Biochemist: The target is a DUF3617 domain-containing protein from Sphingomonadales: MGLGRLLRPAVAGALLVVSAAGAARPAPVAQQAVPAAMSKIALGQWELKARDAGSRTLCLTHRATLIQLVHGTAQCSQVVMESSPNSATVRYSCPGRGQGRTTIIVETPQLINIDTQGVIDGEPFTAQFEGRRVGACR

The starting nanobody, numbered sequentially, is: EVQLVESGGGLVQPGGSLTLSCAASGFTSGIAMTAWYRQAPGKKRELVAFILSDGTAYYMDSVKGRFTISRDNAKNSVYLQMNSLRAEDTAVYYCAATRRYSKFPSWGQGTLVTVSS

Predicted starting complex, target first:
């Protein structure tokens, strides 16, 4: 019942949406391609600040890194749930490590907001970051 | 500080249903996530389900399709509807709430659910 509606986003031109699992599917496109809003995000050195959790820095070379920050470099598949000119919501699943949902709002190419939540290694997480580009990667 | 009180536990036969409640009081503004955990005797505490402030719910595979988590913002309460209960669902059930920008959840004291014929 609810699953039929979730499959409704068969986007015109998105040939791989919920394709048969048995097909020899190439690497998930979402790992290498990002929603349009995210393509505007400048590469380089970023500071990601979570209120009350301090900040961390990140050399952003692949925009998709921002989708699965909590799962890091785990091999995950990604499915775009919503895409607009300035925001995107992506679900991702990391076999054996959990899954998440991330919303990224692109205020400018140098200023973003990230809201991410899910499960990692059997534990729930929720995190919100304000990201600012601070220069070139070192 | 958030204070959490679970209720609704009890004895139920296999195949039966229970609704657990987690009522929050105190500093309840900004709760980003409320989770249900359970701990059976001699086992580690495990996540069962959680619900975010926007209503998005997540379920562990062991309960998916049988349990439903929901929230009532007016009552500052989160509910776990448990259907098709099995003996392995027997545990003390705990709710835990995490506020936005906080590292640590607040925990309730737990409510016992026993599934036995």
């Amino acid at each position: 019942m609810g699953l039929g509606r979730l499959l409704r986003p068969a986007v015109a031109g998105a040939l791989l949406v919920v394709s048969a699992a048995g097909a020899a599917r190439p690497a998930p496109v979402a790992q290498q391609a990002v929603p349009a809003a995210m393509s505007k995000i400048a590469l380089g050195q970023w500071e990601l600040k979570a209120r009350d959790a301090g900040s961390r820095t990140l050399c952003l070379t692949h925009r998709a890194t921002l989708i699965q920050l909590v799962h890091g470099t785990a091999q995950c598949s990604q499915v775009v749930m919503e895409s607009s000119p300035n925001s995107a919501t992506v679900r991702y699943s990391c076999p054996g490590r959990g899954q998440g949902r991330t919303t990224i709002i692109v205020e400018t190419p140098q200023l973003i907001n990230i809201d991410t939540q899910g499960v990692i290694d059997g534990e729930p997480f929720t995190a919100q970051f304000e990201g600012r580009r601070v220069g070139a990667c070192r | 500080e958030v204070q959490l009180v679970e209720s609704g536990g009890g004895l139920v036969q296999p195949g039966g249903s229970l609704t657990l409640s987690c009522a929050a009081s105190g500093f309840t503004s900004g709760i980003a996530m409320t989770a249900w955990y359970r701990q059976a005797p001699g086992k580690k505490r495990e996540l069962v389900a959680f619900i975010l402030s926007d209503g998005t719910a997540y379920y562990m595979d062991s309960v998916k399709g049988r349990f439903t988590i929901s929230r009532d913002n007016a009552k500052n309460s989160v509910y776990l509807q448990m259907n098709s209960l099995r003996a392995e669902d027997t545990a003390v059930y705990y709710c835990a709430a995490t506020r936005r920008y906080s590292k640590f959840p607040s925990w309730g004291q737990g409510t016992l659910v026993t599934v036995s014929s």

Structural biologist: All structures and binding effects here are computed, not measured.

Biochemist: Binder Met33 touches target Pro124 and Thr126, while binder Leu52 and Tyr101 meet target Gln117 and Arg51, respectively. Does predicted binding rise after Met33His + Leu52Gln + Tyr101Gln?

Structural biologist: No, predicted binding falls. No reliable pose emerges, so blaming the lost hydrophobic surface is only a guess.

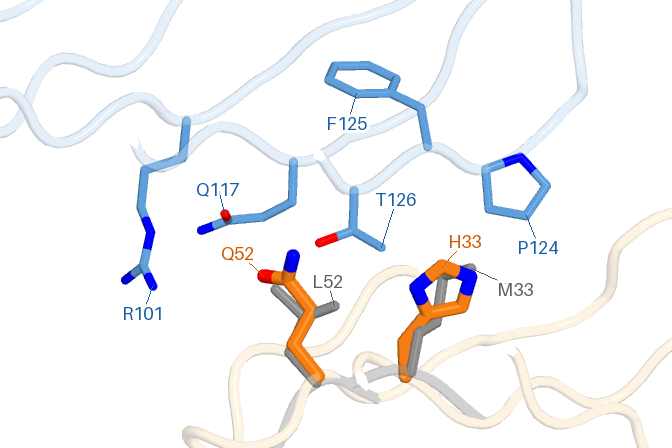
Met33His and Leu52Gln overlaid on the earlier pose near target Gln117 and Pro124, with old side chains gray, new ones orange and target residues blue. The close-ups each come from a single predicted structure, whose polar contacts are dashed; the text goes by what most predictions agree on, which may be fewer bonds.

Biochemist: Binder Thr56 hydrogen-bonds to target Arg101. Is Met33Trp + Thr56Gln expected to bind less well than the running best?

Structural biologist: Yes, weaker binding is predicted, with no dependable pose. Tryptophan may be too bulky, but either mutation could be responsible.

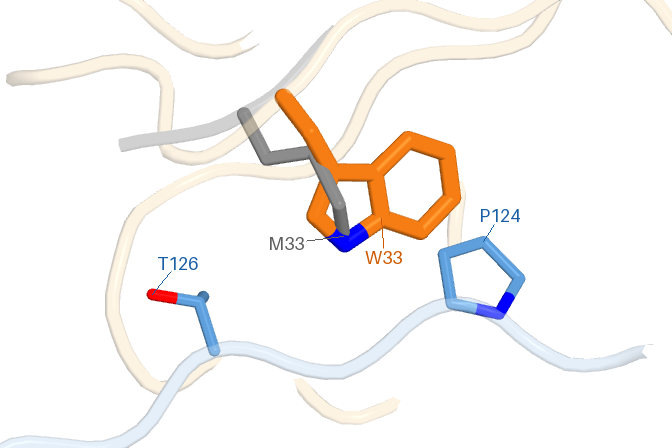
Met33Trp beside target Pro124 and Thr126.

Biochemist: Does Thr56Glu alone give the target a stronger partner?

Structural biologist: No, an equivalent one is predicted. Glu56 forms a salt bridge with target Arg91, perhaps offset by losses such as binder Tyr37's hydrogen bond to target Glu123. The start remains the running best.

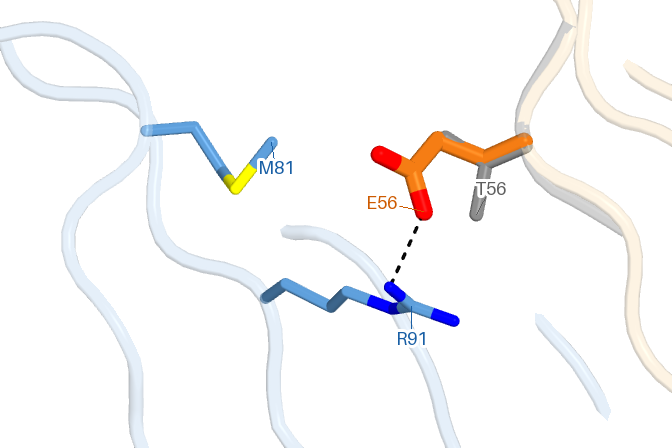
Thr56Glu near target Met81 and Arg91, with the old binder overlaid on the new pose.

Biochemist: Binder Asp54 makes a salt bridge with target Arg101. If we swap in Leu52Phe + Asp54Asn, does the hold change?

Structural biologist: Yes, the modelled hold loosens. The pose is uncertain, though neutralizing the aspartate would remove that charge pairing.

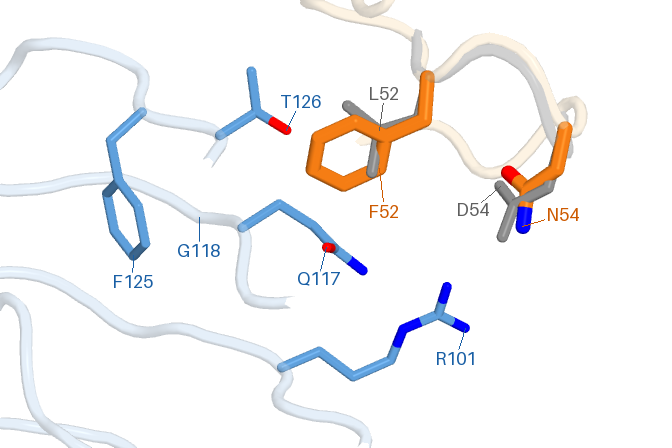
Leu52Phe and Asp54Asn overlaid on the earlier pose near target Arg101 and Gln117.

Biochemist: Binder Arg100 rests against target Gln128. Should I worry that Leu52Tyr + Arg100Pro + Tyr101Gly might wreck binding?

Structural biologist: Yes, binding is predicted to worsen, without a trustworthy pose. Proline and glycine might distort CDR3, but this variant cannot separate the mutations.

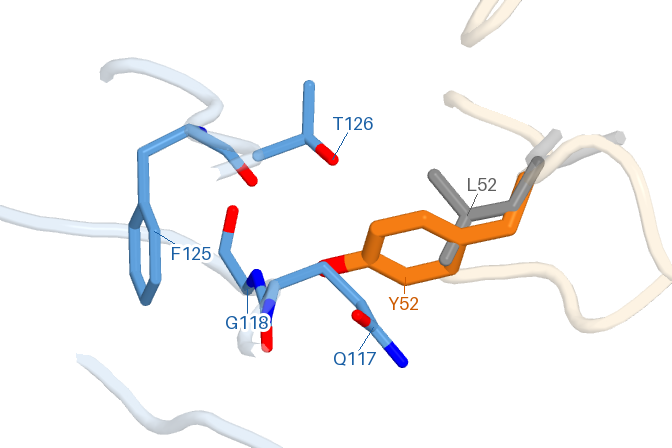
Leu52Tyr overlaid on the earlier pose near target Gln117 and Gly118.

Biochemist: Binder Ala32 has no steady contact, and Leu52 touches target Gln117. Does modelled binding rise after Ala32Val + Leu52Tyr?

Structural biologist: Yes, predicted binding rises sharply, making this the running best. The pose shifts, and Val32 meets target Gln117. Tyr52 lies against target Arg101, Gln117 and Gly118, hydrogen-bonding to Gln99 and the Gln117 backbone. A ring with a polar tip seems well suited to this polar strand surface.

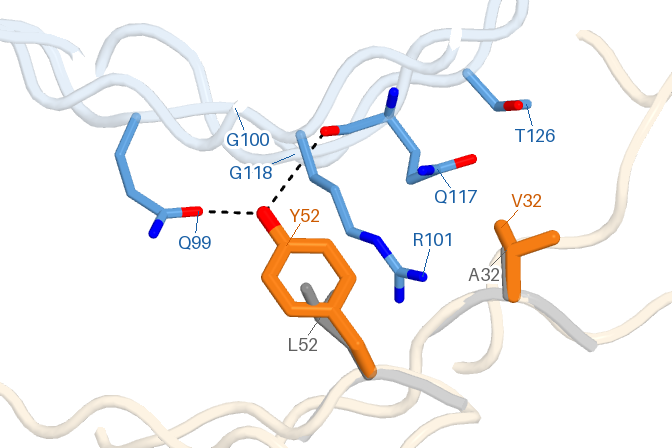
Ala32Val and Leu52Tyr near target Gln99, Arg101 and Gln117, with the old binder overlaid on the new pose.

Biochemist: Binder Tyr101 now touches target Arg51 and Gln128. Would Tyr101Lys be expected to bind less well than the running best?

Structural biologist: Yes, weaker binding is predicted. Lys101 makes a backbone hydrogen bond to target Arg51 but loses Gln128, and its positive charge probably repels that arginine.

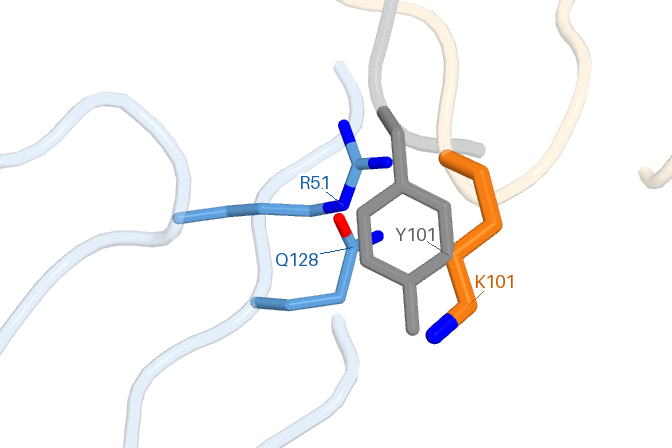
Tyr101Lys beside target Arg51 and Gln128.

Biochemist: Binder Tyr58 hydrogen-bonds to target Arg91 and leans on Gln99. Does Tyr58Asn make a stronger partner?

Structural biologist: Yes, a far stronger one is predicted, and it becomes the running best. Asn58 hydrogen-bonds to target Gln99. Binder Ser53 and Arg100 also gain contacts with target Arg101 and Asp115, respectively, so the benefit may be partly indirect.

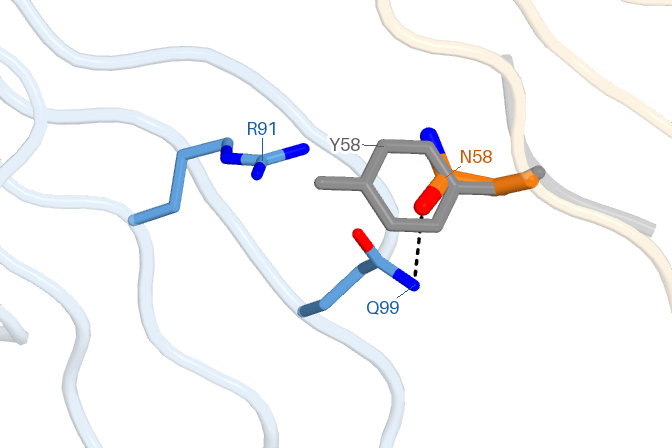
Tyr58Asn beside target Arg91 and Gln99.

Biochemist: Binder Tyr52 covers target Arg101, Gln117 and Gly118. If we swap in Tyr52Leu, does the binder hold on differently?

Structural biologist: Yes, it loses much of its predicted hold and has no convincing pose. With binder Val32 still present, this isolates the tyrosine's importance; leucine probably cannot span the same patch.

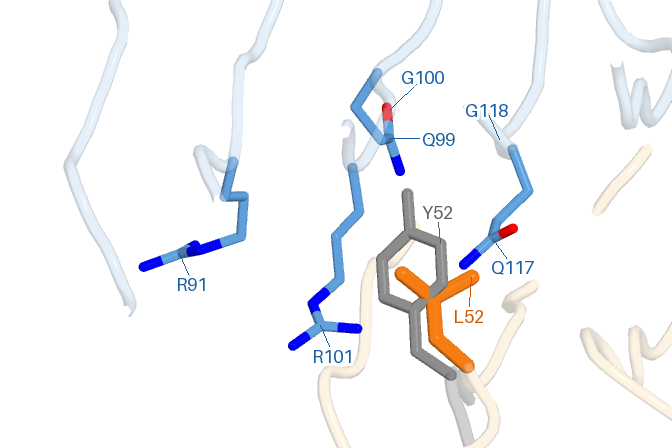
Tyr52Leu near target Arg101, Gln117 and Gly118.

Biochemist: Binder Phe50 sits against target Gln99 and Val119, and binder Asp54 pairs with target Arg101. Should Phe50Arg + Asp54Glu worry me?

Structural biologist: Yes, binding is predicted to worsen greatly, and the pose is unresolved. Glutamate keeps the negative charge, so I suspect the arginine replacing a hydrophobic ring, though neither mutation appears alone.

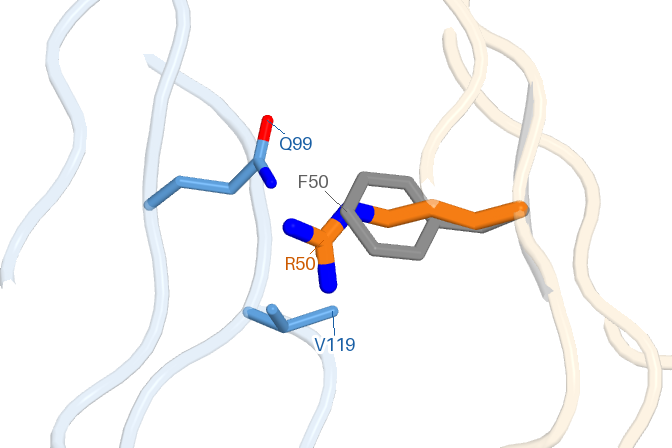
Phe50Arg overlaid on the earlier pose near target Gln99 and Val119.

Biochemist: Binder Met33 touches target Gly118, Val119 and Pro124; binder Asn58 and Thr98 meet target Gln99 and Thr126, respectively. Does predicted binding rise after Met33Ile + Asn58Tyr + Thr98Leu?

Structural biologist: Yes, computed binding rises, and all three enter the running best. Ile33 contacts target Gln117, Gly118 and Pro124, Tyr58 rests on target Gln99, and Leu98 spreads over target Pro124, Phe125 and Thr126. Binder Arg100 gains backbone hydrogen bonds to target Thr126 and Gln128. Better hydrophobic packing plausibly helps, but no single mutation can take the credit.

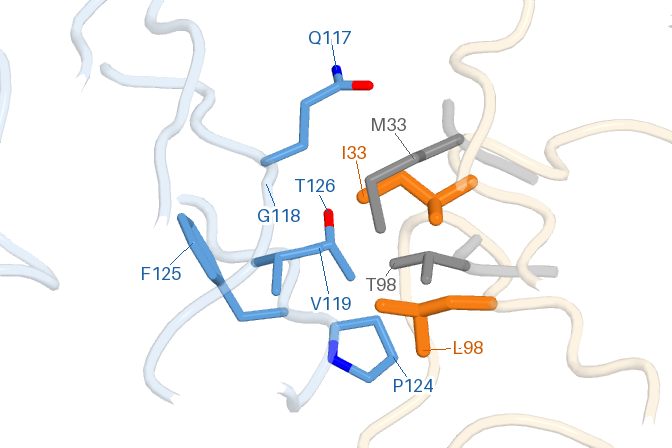
Met33Ile and Thr98Leu near target Gly118, Pro124 and Phe125.

Biochemist: Binder Tyr58 touches target Gln99, binder Tyr101 meets target Arg51 and Gln128, and binder Ser102 grazes target Thr126. Is Tyr58Asn + Tyr101Gly + Ser102Arg predicted to bind less well?

Structural biologist: No, comparable binding is expected, so the running best stands. Asn58 regains its hydrogen bond to target Gln99, while Gly101 and Arg102 only brush the target. Gains and losses may cancel.

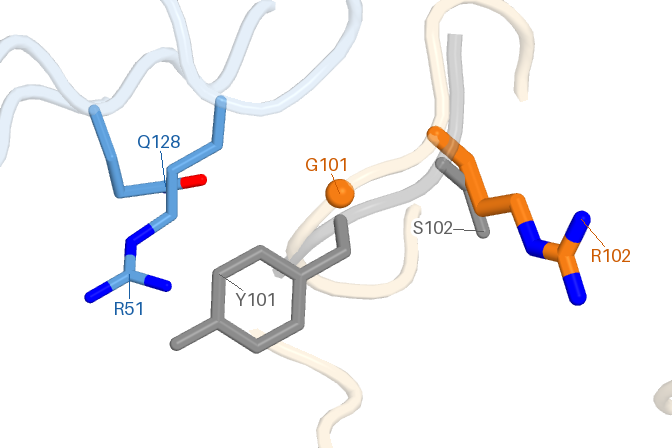
Tyr101Gly and Ser102Arg with target Arg51 and Gln128.

Biochemist: Binder Tyr52 hydrogen-bonds to target Gln99 and still covers Arg101, Gln117 and Gly118. Does Tyr52Pro give a stronger partner?

Structural biologist: No, a far weaker one is predicted. Pro52 scarcely reaches target Gln117. It lacks the aromatic ring and hydroxyl, and may also strain CDR2.

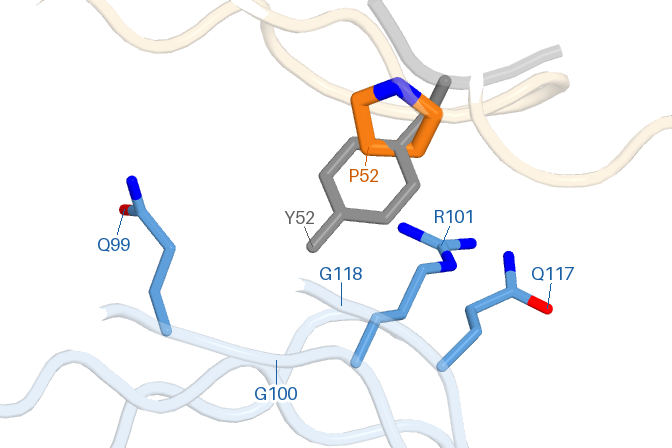
Tyr52Pro near target Gln99, Arg101 and Gln117.

Biochemist: Binder Phe104 has no steady contact, and Tyr58 and Ser102 sit as before. If we swap in Tyr58Asn + Ser102Arg + Phe104His, does the hold change?

Structural biologist: Not really; the modelled hold is similar, and the running best stays. Asn58 again hydrogen-bonds to target Gln99, while Arg102 skims the target and His104 makes no lasting contact. The contacts don't clearly explain why asparagine's earlier advantage is absent.

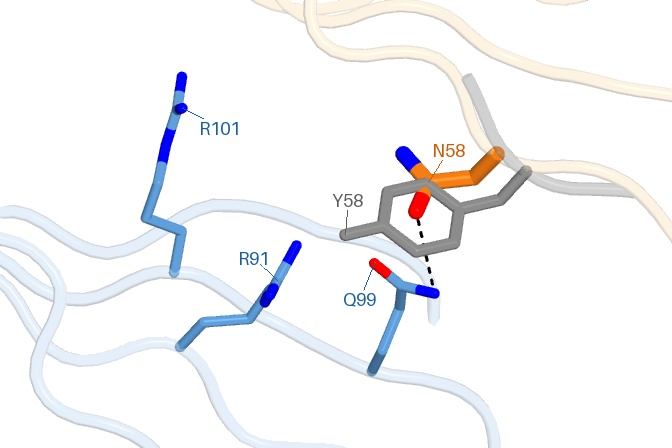
Tyr58Asn near target Arg91, Gln99 and Arg101.

Biochemist: Binder Asp54 and Arg100 form salt bridges with target Arg101 and Asp115, respectively, and binder Tyr101 meets target Arg51 and Gln128. Should I worry about Asp54Arg + Arg100Lys + Tyr101Phe?

Structural biologist: Yes, binding is predicted to worsen. Lys100 keeps its salt bridge but not the backbone hydrogen bonds, and Phe101 preserves the ring contacts. Arg54 hardly reaches target Glu82 and Arg101, so the broken charge pair is a likely contributor.

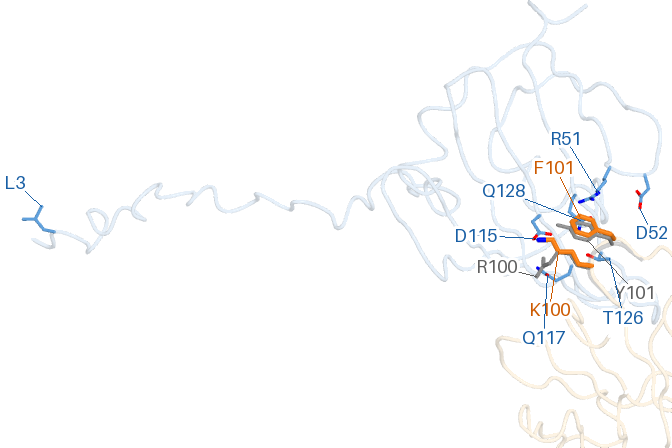
Arg100Lys and Tyr101Phe near target Arg51, Asp115 and Gln128.

Biochemist: Binder Phe50 still touches target Gln99 and Val119, and binder Asp54 keeps its salt bridge. Does computed binding rise after Phe50Arg + Asp54Ser?

Structural biologist: No, predicted binding falls steeply, with no settled pose. Both Phe50Arg variants fare badly, suggesting the ring matters, but both also replace Asp54.

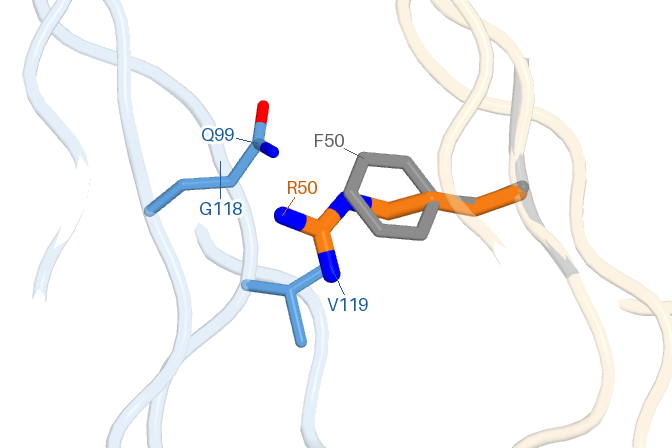
Phe50Arg overlaid on the earlier pose near target Gln99, Gly118 and Val119.

Biochemist: Which design ranks best overall?

Structural biologist: The one carrying Ala32Val + Met33Ile + Leu52Tyr + Thr98Leu, predicted to bind far better than the start through a confidently modelled interface: EVQLVESGGGLVQPGGSLTLSCAASGFTSGIVITAWYRQAPGKKRELVAFIYSDGTAYYMDSVKGRFTISRDNAKNSVYLQMNSLRAEDTAVYYCAALRRYSKFPSWGQGTLVTVSS

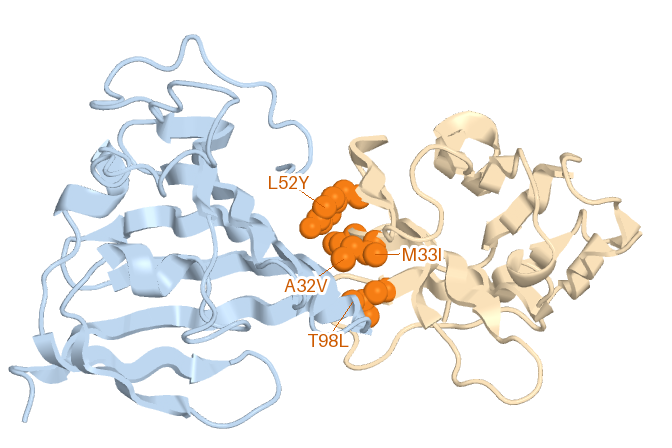
The final complex, with the target pale blue, the binder pale orange and side chains that differ from the start as orange spheres.

Biochemist: What does this target want from a binder?

Structural biologist: The predictions most clearly favor tyrosine at binder position 52, lying across target Arg101, Gln117 and Gly118 and hydrogen-bonding to Gln99. They also favor, as a group, hydrophobic side chains at binder positions 32, 33, 50 and 98, covering the patch around target Gln117, Val119, Pro124 and Phe125. Complementary charges flank this core, with binder Asp54 facing target Arg101 and binder Arg100 facing target Asp115. Binder position 58 can meet target Gln99 with asparagine or tyrosine, depending on its surroundings.

In the binder, the predictions argue against leucine or proline at 52 and lysine at 101. Less certainly, because those mutations come in combinations, they discourage arginine at 50, histidine or tryptophan at 33, and giving up the aspartate at 54.